# A minibinder at the strand and helix of a lactoylglutathione lyase family enzyme

A methionine sits on a strand near the C terminus of our target, a catechol 2,3-dioxygenase-like lactoylglutathione lyase family enzyme. Its flexible, nonpolar side chain meets residues from two strands of the starting design, a 66-residue minibinder. Every structure and every verdict on binding here comes from computation, with no experiment behind it.

Target sequence: MSETGVLNQMAFVVPNIEEAIDFWTGTMGVGPFFVFPDLHAERADYRGQDLIYKFGAAIAYSGDLNVELIEPRGPSIFDDFLKAGGKGVHHTCRFVDDMESAQAELEARGGKRIQGATFGPGSEIAYFDMTGDESVILELAQLPPESQGLFEAVKAAGANWDGKTKTMSLAM

Starting design: SDREVLKIFDFKFKGKDYIVIAYRVDGKIEFELFDKEKGKLVKSYSKVKNENIIKEAKEKAKKILK

Backbone model:
């Protein structure tokens, strides 16, 4: 059971992920970024409709905080954010062991699911509008052991970053 | 500065857990070995043999950790 109120990740939606990586490594001193240039789910929903959304992503750690950069590649709540003129932080994320119980808790507190995806057995992601106007969006992420291992490696790489390497590409 | 990740894996040695990241940079394959519990880099080292990436990484890591 994860701790109530823990935030594991802060996610930024950006129009150009390469420029965002340059900013976060150069100006913010956060890196290296592990890059997933073309992500899509096996099954997904967007605002109540079955729609597989695509995006590029990159993750790095600043201490215990995962920093995620997302570049939308078509319709999604990420794309909606940019088209509405949004800049900067799009959502925060909590890693959970049991999506069903965590989702029920958020819904009981007035959260409304606006997007979600399944990436295979033991993997589920869901986004909740917690305010009714999407000014606070919380992601719940249930990760299988292999994905947890990846996040641990990214954290270790960040804690031991050489200050120069910007990216660790996973799709070449 | 771009690195192509080839493998990420962990393994146990003498009761402790370690993480290895294997990547290609400038046409060569390099390894980073981390102490998983402490989150600290133990050592970076290179692939020089013509053998399996995971096998060579582990063999060299075990020598480093002795």
């Amino acid at each position: 059971m994860s701790e109530t109120g823990v935030l594991n990740q802060m996610a930024f939606v950006v129009p150009n992920i390469e420029e965002a990586i340059d900013f976060w490594t150069g100006t913010m001193g956060v890196g290296p970024f592990f890059v997933f240039p073309d992500l899509h789910a096996e099954r997904a929903d967007y605002r109540g409709q079955d729609l597989i959304y695509k995006f590029g992503a990159a993750i790095a750690y600043s201490g215990d905080l995962n920093v995620e950069l997302i570049e939308p590649r078509g319709p999604s709540i990420f794309d909606d954010f940019l088209k509405a003129g949004g800049k900067g932080v799009h959502h925060t994320c909590r890693f959970v062991d049991d999506m069903e119980s965590a989702q029920a808790e958020l819904e009981a507190r007035g959260g409304k699911r606006i997007q979600g995806a399944t990436f295979g057995p033991g993997s589920e992601i869901a986004y909740f509008d917690m305010t009714g106007d999407e000014s606070v969006i919380l992601e719940l992420a249930q990760l299988p052991p292999e994905s947890q291992g990846l996040f641990e490696a990214v954290k270790a790489a960040g804690a031991n970053w050489d200050g120069k390497t910007k990216t660790m590409s996973l799709a070449m | 500065s771009d690195r192509e990740v080839l493998k990420i894996f962990d393994f146990k040695f003498k009761g402790k857990d370690y993480i290895v990241i294997a990547y290609r940079v400038d046409g060569k394959i390099e390894f980073e070995l981390f102490d998983k519990e402490k989150g600290k880099l133990v050592k970076s080292y290179s692939k020089v043999k013509n053998e399996n990436i995971i096998k060579e990484a582990k063999e060299k890591a075990k020598k480093i950790l002795k």

That methionine is target M168. Beside it, binder R3 and V5 make backbone hydrogen bonds with the target strand at T167 and S169. Further across the binder's sheet, side chains meet a target helix bearing E152, A153, A156, A157 and N160. Both chains have an F34, so keep the two apart.

Each mutant is made from, and compared with, the working design, meaning the best so far. Its substitutions carry forward only if it scores above that design.

## The binder's first and second strands

What happens when S1M, R3I and I19L change the binder's N terminus, first strand and second strand together?

Result: The mutant scores far below the working design, and the binder sits differently. R3 had formed a salt bridge with target D162, a hydrogen bond to T165 and backbone bonds along the strand; I3 only rests against A171. L19 meets target G149 and L150 in place of E152 and A153, while M1 finds no lasting partner. Any of the three substitutions could drive the shift.

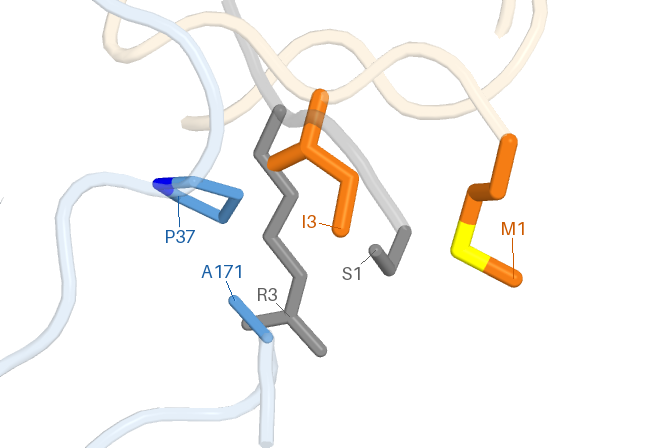
R3I and S1M near target P37 and A171, with the old binder laid onto the new pose, old side chains gray, new ones orange and target residues blue. The close-ups each come from a single predicted structure, whose polar contacts are dashed; a bond that most other predictions lack is treated as absent in the text.

Suppose we pair S1W with I21M, on the second strand?

Result: This scores far below the working design, with no reliable placement on the target. S1 only grazes target T165 and T167, whereas I21 lies against target F34 and A153. A flexible methionine may fit that nonpolar patch less well than a branched isoleucine, though the bulky tryptophan could also matter.

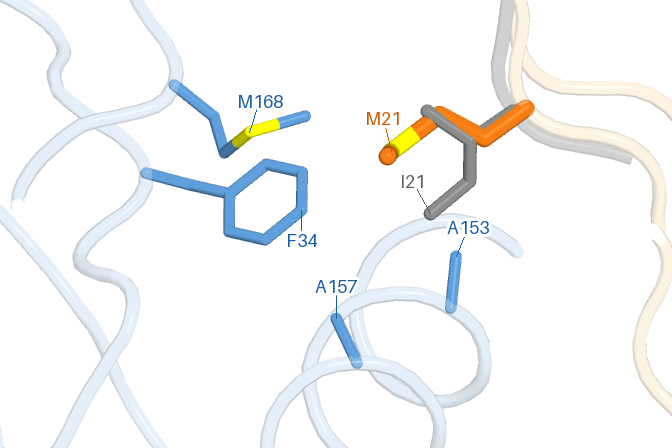
I21M laid onto the earlier pose, with target F34, A153, A157 and M168.

How about valine there, I21V, along with E4K and K40G?

Result: The score falls far below the working design's, and no convincing complex emerges. Valine removes a carbon from the side chain touching target F34 and A153. Binder E4 and K40 hardly reach the target, but reversing one charge and putting glycine into a strand might disturb the binder's own sheet.

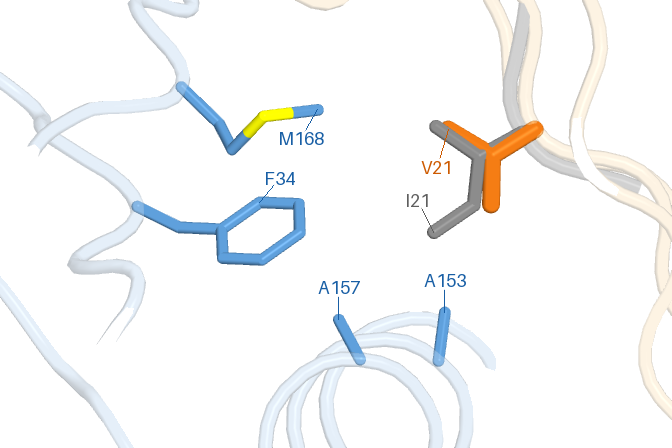
I21V on the earlier pose, among target F34, A153, A157 and M168.

What if an isoleucine and a tyrosine trade places, as I8Y and Y23I?

Result: The swap scores far below the working design. Y8 adds target G149 and L150 to the old contact with A153, and I23 still touches M168. Elsewhere, however, binder D2 loses its hydrogen bond to T167, R3 its salt bridge with D162, and I19 its contact with A153. Extra packing in one place seems to come at the expense of the wider fit.

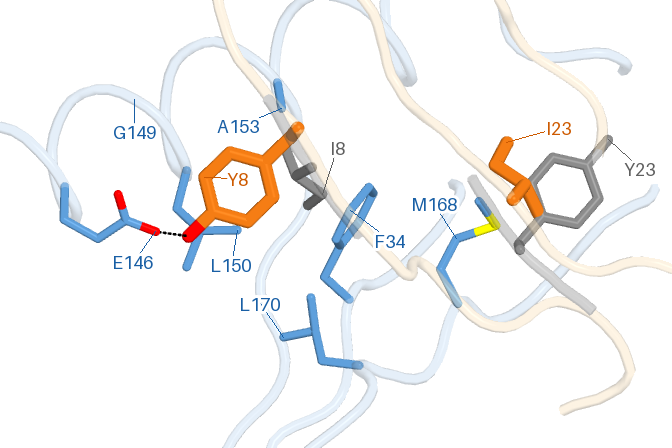
I8Y and Y23I with target G149, L150, A153 and M168.

## Along the target strand

Where do R3V, F11L and G39K take us?

Result: Far below the working design, with the binder's position left uncertain. Valine cannot reproduce the polar side-chain bonds of R3 to target D162 and T165. G39, whose backbone bonds to target N160, acquires a long side chain, and F11 has no regular target contact to lose. We cannot separate their effects.

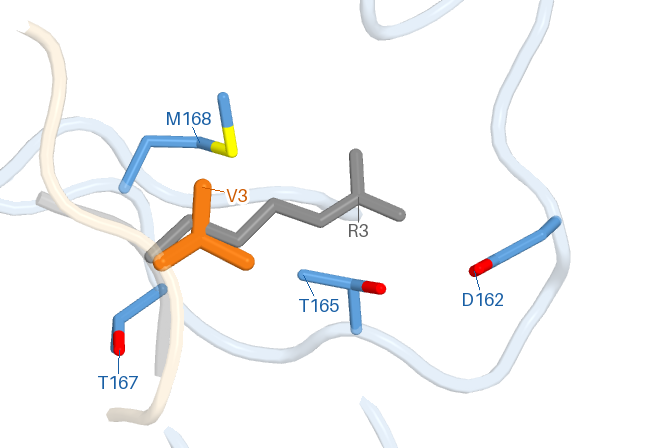
R3V beside target D162, T165, T167 and M168.

And if G39K comes with R3A and the binder's third-strand F34Y?

Result: This mutant also scores far below the working design and lacks a dependable bound structure. Alanine removes the charge facing target D162, while tyrosine adds a hydroxyl to the ring covering A156, A157 and N160. The verdict belongs to the combination and says little about each member.

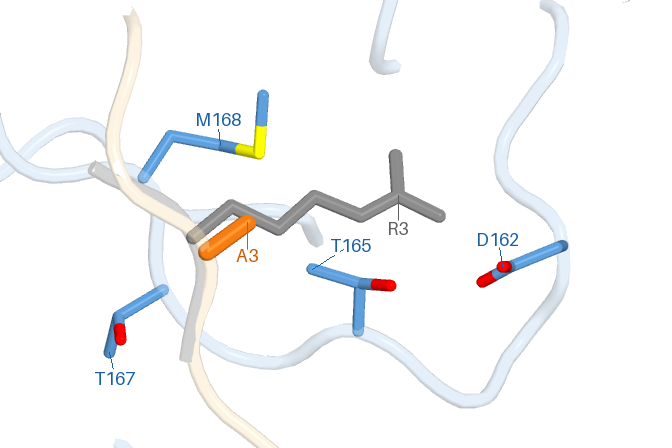
R3A beside target D162, T165, T167 and M168.

What do you expect from V5M, I19H and F34N, one on each of three binder strands?

Result: They score far below the working design, and the docking is unresolved. V5 nestles among target F34, M168, S169 and L170, where methionine may be too long. The other two substitutions put polar groups against the alanines of the target helix, whose side chains offer no hydrogen bonds.

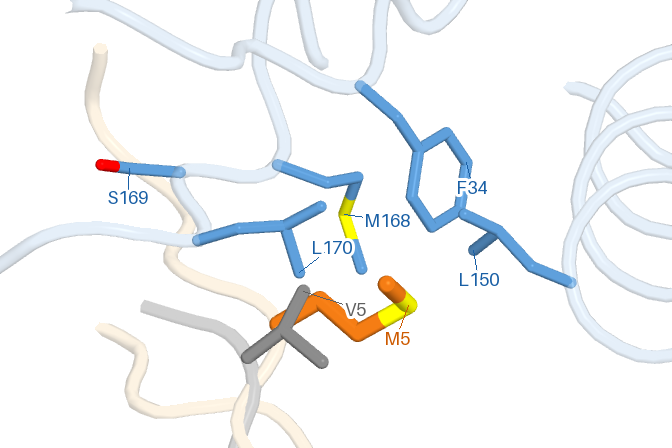
V5M laid onto the earlier pose, with target F34, M168, S169 and L170.

How does V5M fare with only S1D for company?

Result: Again the score is far below the working design's, without a trustworthy placement. Since S1 scarcely meets the target, suspicion falls on V5M. Valine favors strands and may fit its pocket while holding the backbone close to target S169, but S1D remains a possible contributor.

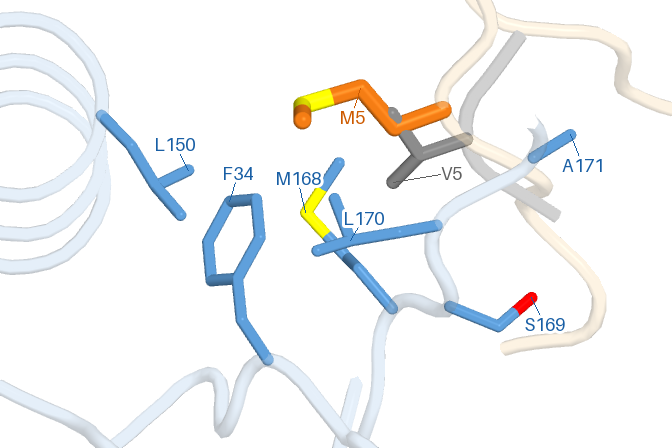
V5M among target F34, L150, M168, S169 and L170.

## Across the target helix

What follows from V25Q on the binder's second strand and F34Y on its third?

Result: The mutant scores above the working design and replaces it, so both substitutions carry forward. Y34 covers target A156, A157 and N160 as phenylalanine did, a broad ring over small side chains. Q25, like V25, makes no persistent target contact, and binder D2 loses a hydrogen bond to T167. These contacts do not explain the gain.

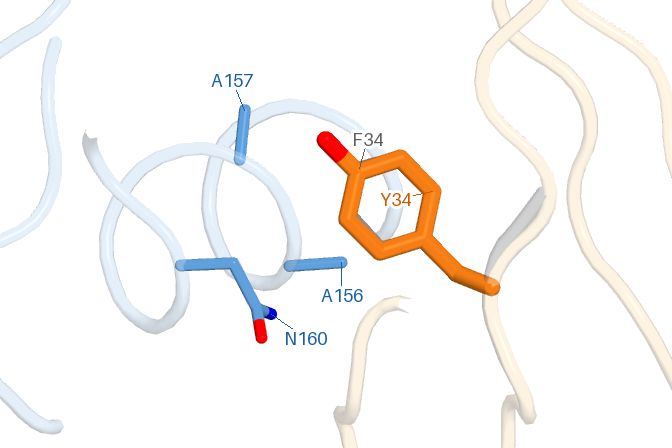
Binder F34Y against target A156, A157 and N160.

Now what of two lysines, E30K on the third strand and G39K on the fourth?

Result: The pair scores below the working design. K39 keeps the backbone bond to target N160, adds a salt bridge with E152 and leans on K155; binder D10 also ceases to sit near the like-charged E152. Position 30 stays off the interface. The contacts look favorable, so the cost may lie in losing glycine's backbone freedom or in the changed charge.

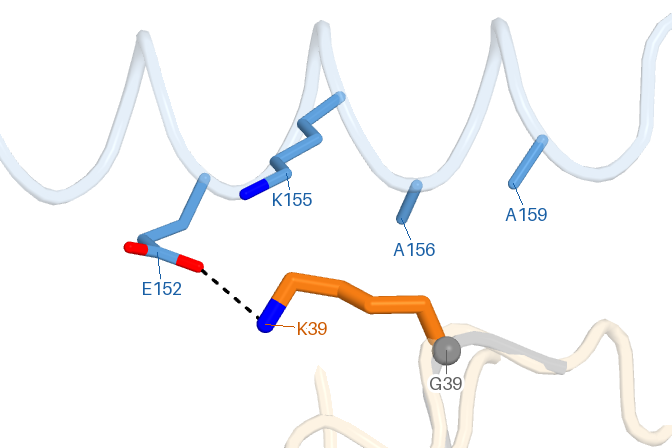
G39K with target E152, K155, A156 and A159.

## Around target M168

Binder R3 and Y23 both touch target M168, so what do R3A and Y23F do?

Result: The mutant scores about level with the working design and is not kept. A3 gives up the bonds to target D162 and T165, but pairs its backbone with T167 and S169, and both new residues touch M168. Binder Q25 picks up a hydrogen bond to T165, while I21 loses target F34. The arginine's salt bridge appears dispensable in this setting.

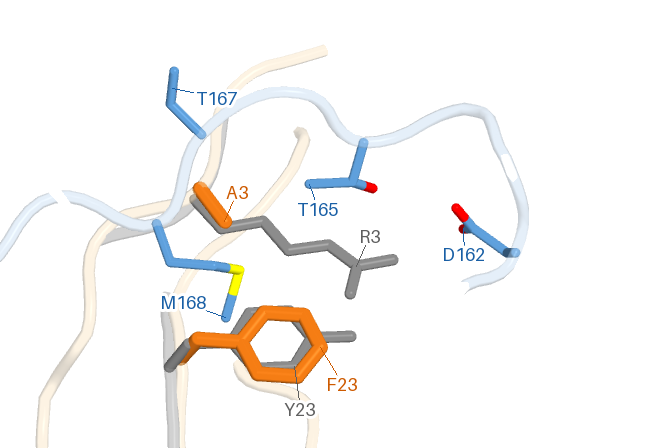
R3A and Y23F with target D162, T165, T167 and M168.

What if Y23F is paired with D35N instead?

Result: This one scores below the working design. F23 still lies against target M168, position 35 has no stable target contact before or after, and binder D2 regains a hydrogen bond to T167. Nothing here accounts for the drop; perhaps the hydroxyl or the carboxylate serves the binder's own fold.

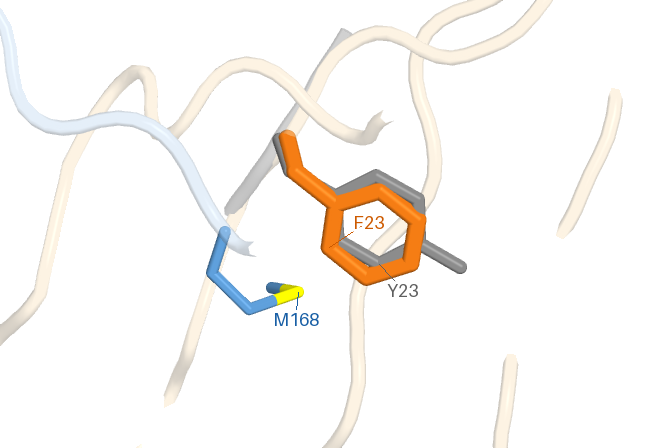
Y23F next to target M168.

How does the interface respond to D2L, V5Y and K36N?

Result: The score lands far below the working design's, with no settled binding mode. Tyrosine probably crowds the space beside target F34 and M168. Asparagine also removes the charge that K36 pairs with target E152, and leucine changes a loop residue whose backbone bonds to T167.

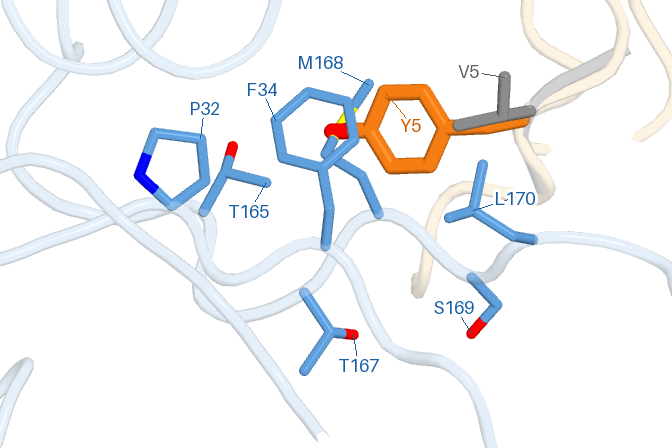
V5Y laid onto the earlier pose, with target F34, M168, S169 and L170.

## The paired strand and the sheet beside it

What would you predict for E4Q with the binder's Y34M?

Result: It scores far below the working design and cannot be placed with confidence. E4 merely brushes target S169, whereas Y34 spreads over A156, A157 and N160. Losing that flat ring is a plausible cause, although the charge at position 4 goes too.

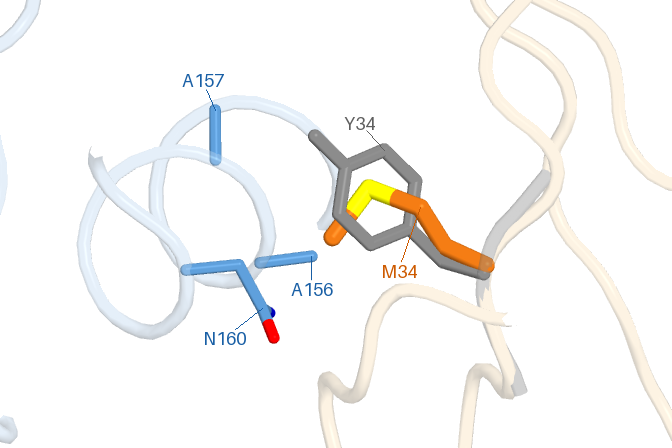
Binder Y34M on the earlier pose, with target A156, A157 and N160.

And three modest changes in chemistry, D2S, E4D and I19L?

Result: Together they score far below the working design, leaving the complex ill defined. D2S removes a charge beside the backbone bond to target T167, and E4D shortens a side chain while keeping its charge. I19L moves the branch point of the residue against target E152 and A153. Shape may matter there, but leucine is never tested alone.

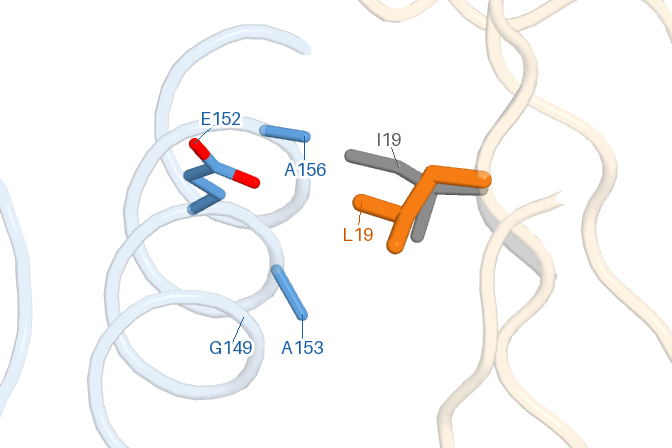
I19L with target G149, E152, A153 and A156.

What happens at the margins of the interface with E4L and K40Q?

Result: The mutant scores far below the working design. L4 gains packing against target S169 and A171, and Q40 skims N160 much as lysine did, so the contacts leave the loss unexplained. The original charges may help the binder hold its shape.

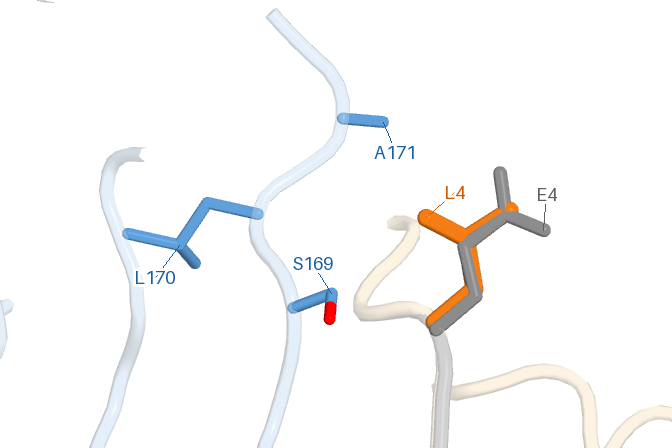
E4L alongside target S169, L170 and A171.

What about R3Y, V5R and I21W, on the first two strands?

Result: They score far below the working design, and no clear arrangement is predicted. Binder V5 and I21 both touch target F34; a charged arginine and a large tryptophan would probably overfill this nonpolar region. Tyrosine at position 3 also cannot form the salt bridge with target D162.

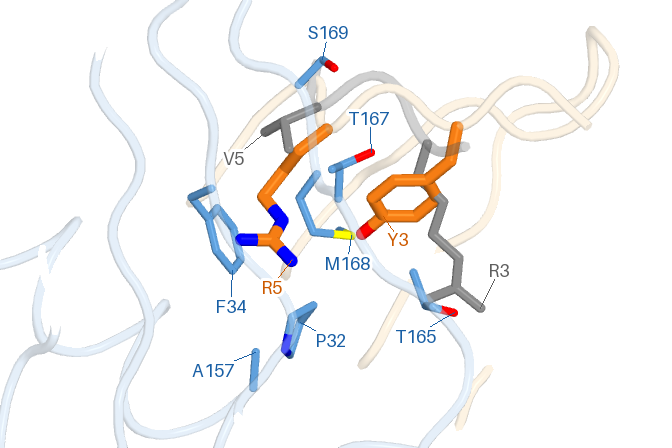
R3Y and V5R laid onto the earlier pose, with target F34, T165, M168 and S169.

How does R3A do with E32N on the third strand and I54V in the binder's helix?

Result: This mutant scores above the working design, and all three substitutions are kept. A3 forgoes arginine's side-chain bonds but touches target M168 and pairs its backbone with both T167 and S169. Binder Q25 hydrogen bonds to T165, while D2 rests on target K166 and bonds to its backbone. A smaller residue may let these neighbours settle in, yet N32 and V54, though off the interface, could share the credit.

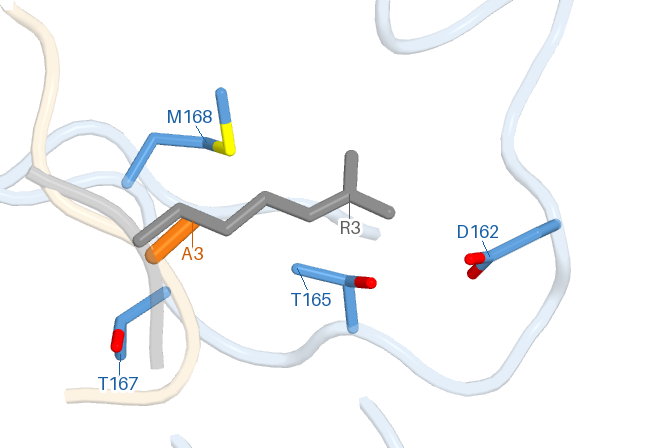
R3A with target D162, T165, T167 and M168.

## The whole interface

That mutant is the best design overall. Carrying R3A, V25Q, E32N, F34Y and I54V, it scores far above the start, and its interface is predicted with confidence.

Final design: SDAEVLKIFDFKFKGKDYIVIAYRQDGKIEFNLYDKEKGKLVKSYSKVKNENIVKEAKEKAKKILK

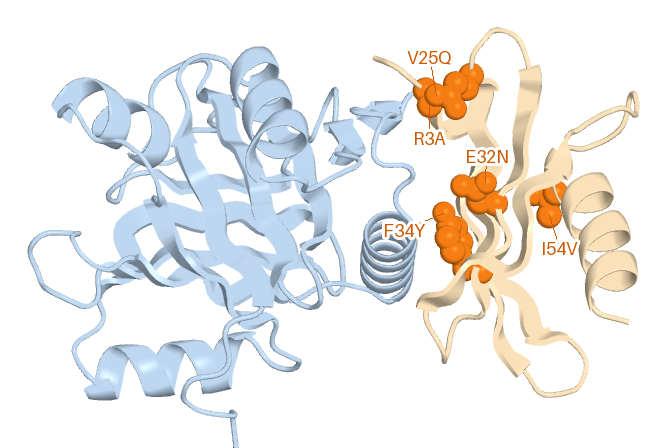
The final complex, with the target pale blue, the binder pale orange and side chains that differ from the start as orange spheres.

So what does this target want? The predictions favor a binder strand whose backbone pairs with target T167 and S169 through positions 3 and 5. Alanine can suffice at position 3, accompanied by polar D2 and Q25 reaching the target loop at T165 and K166. Compact, branched V5 and I21 lie against target F34, with aromatic Y23 on M168.

Along the target helix, the predictions favor isoleucines at binder positions 8 and 19 against A153, and an aromatic ring at 34 over A156 and A157. Binder K36 supplies a positive charge for target E152, while the backbones of G39 and L41 bond to N160.

They disfavor mutants that enlarge V5, reshape the isoleucines, remove the ring at binder position 23 or 34, put lysine at 39 or replace the seemingly peripheral E4. Each warning is an inference from combined substitutions. An added contact alone is no sign of stronger predicted binding, so judge it by how the whole sheet fits the target's strand and helix.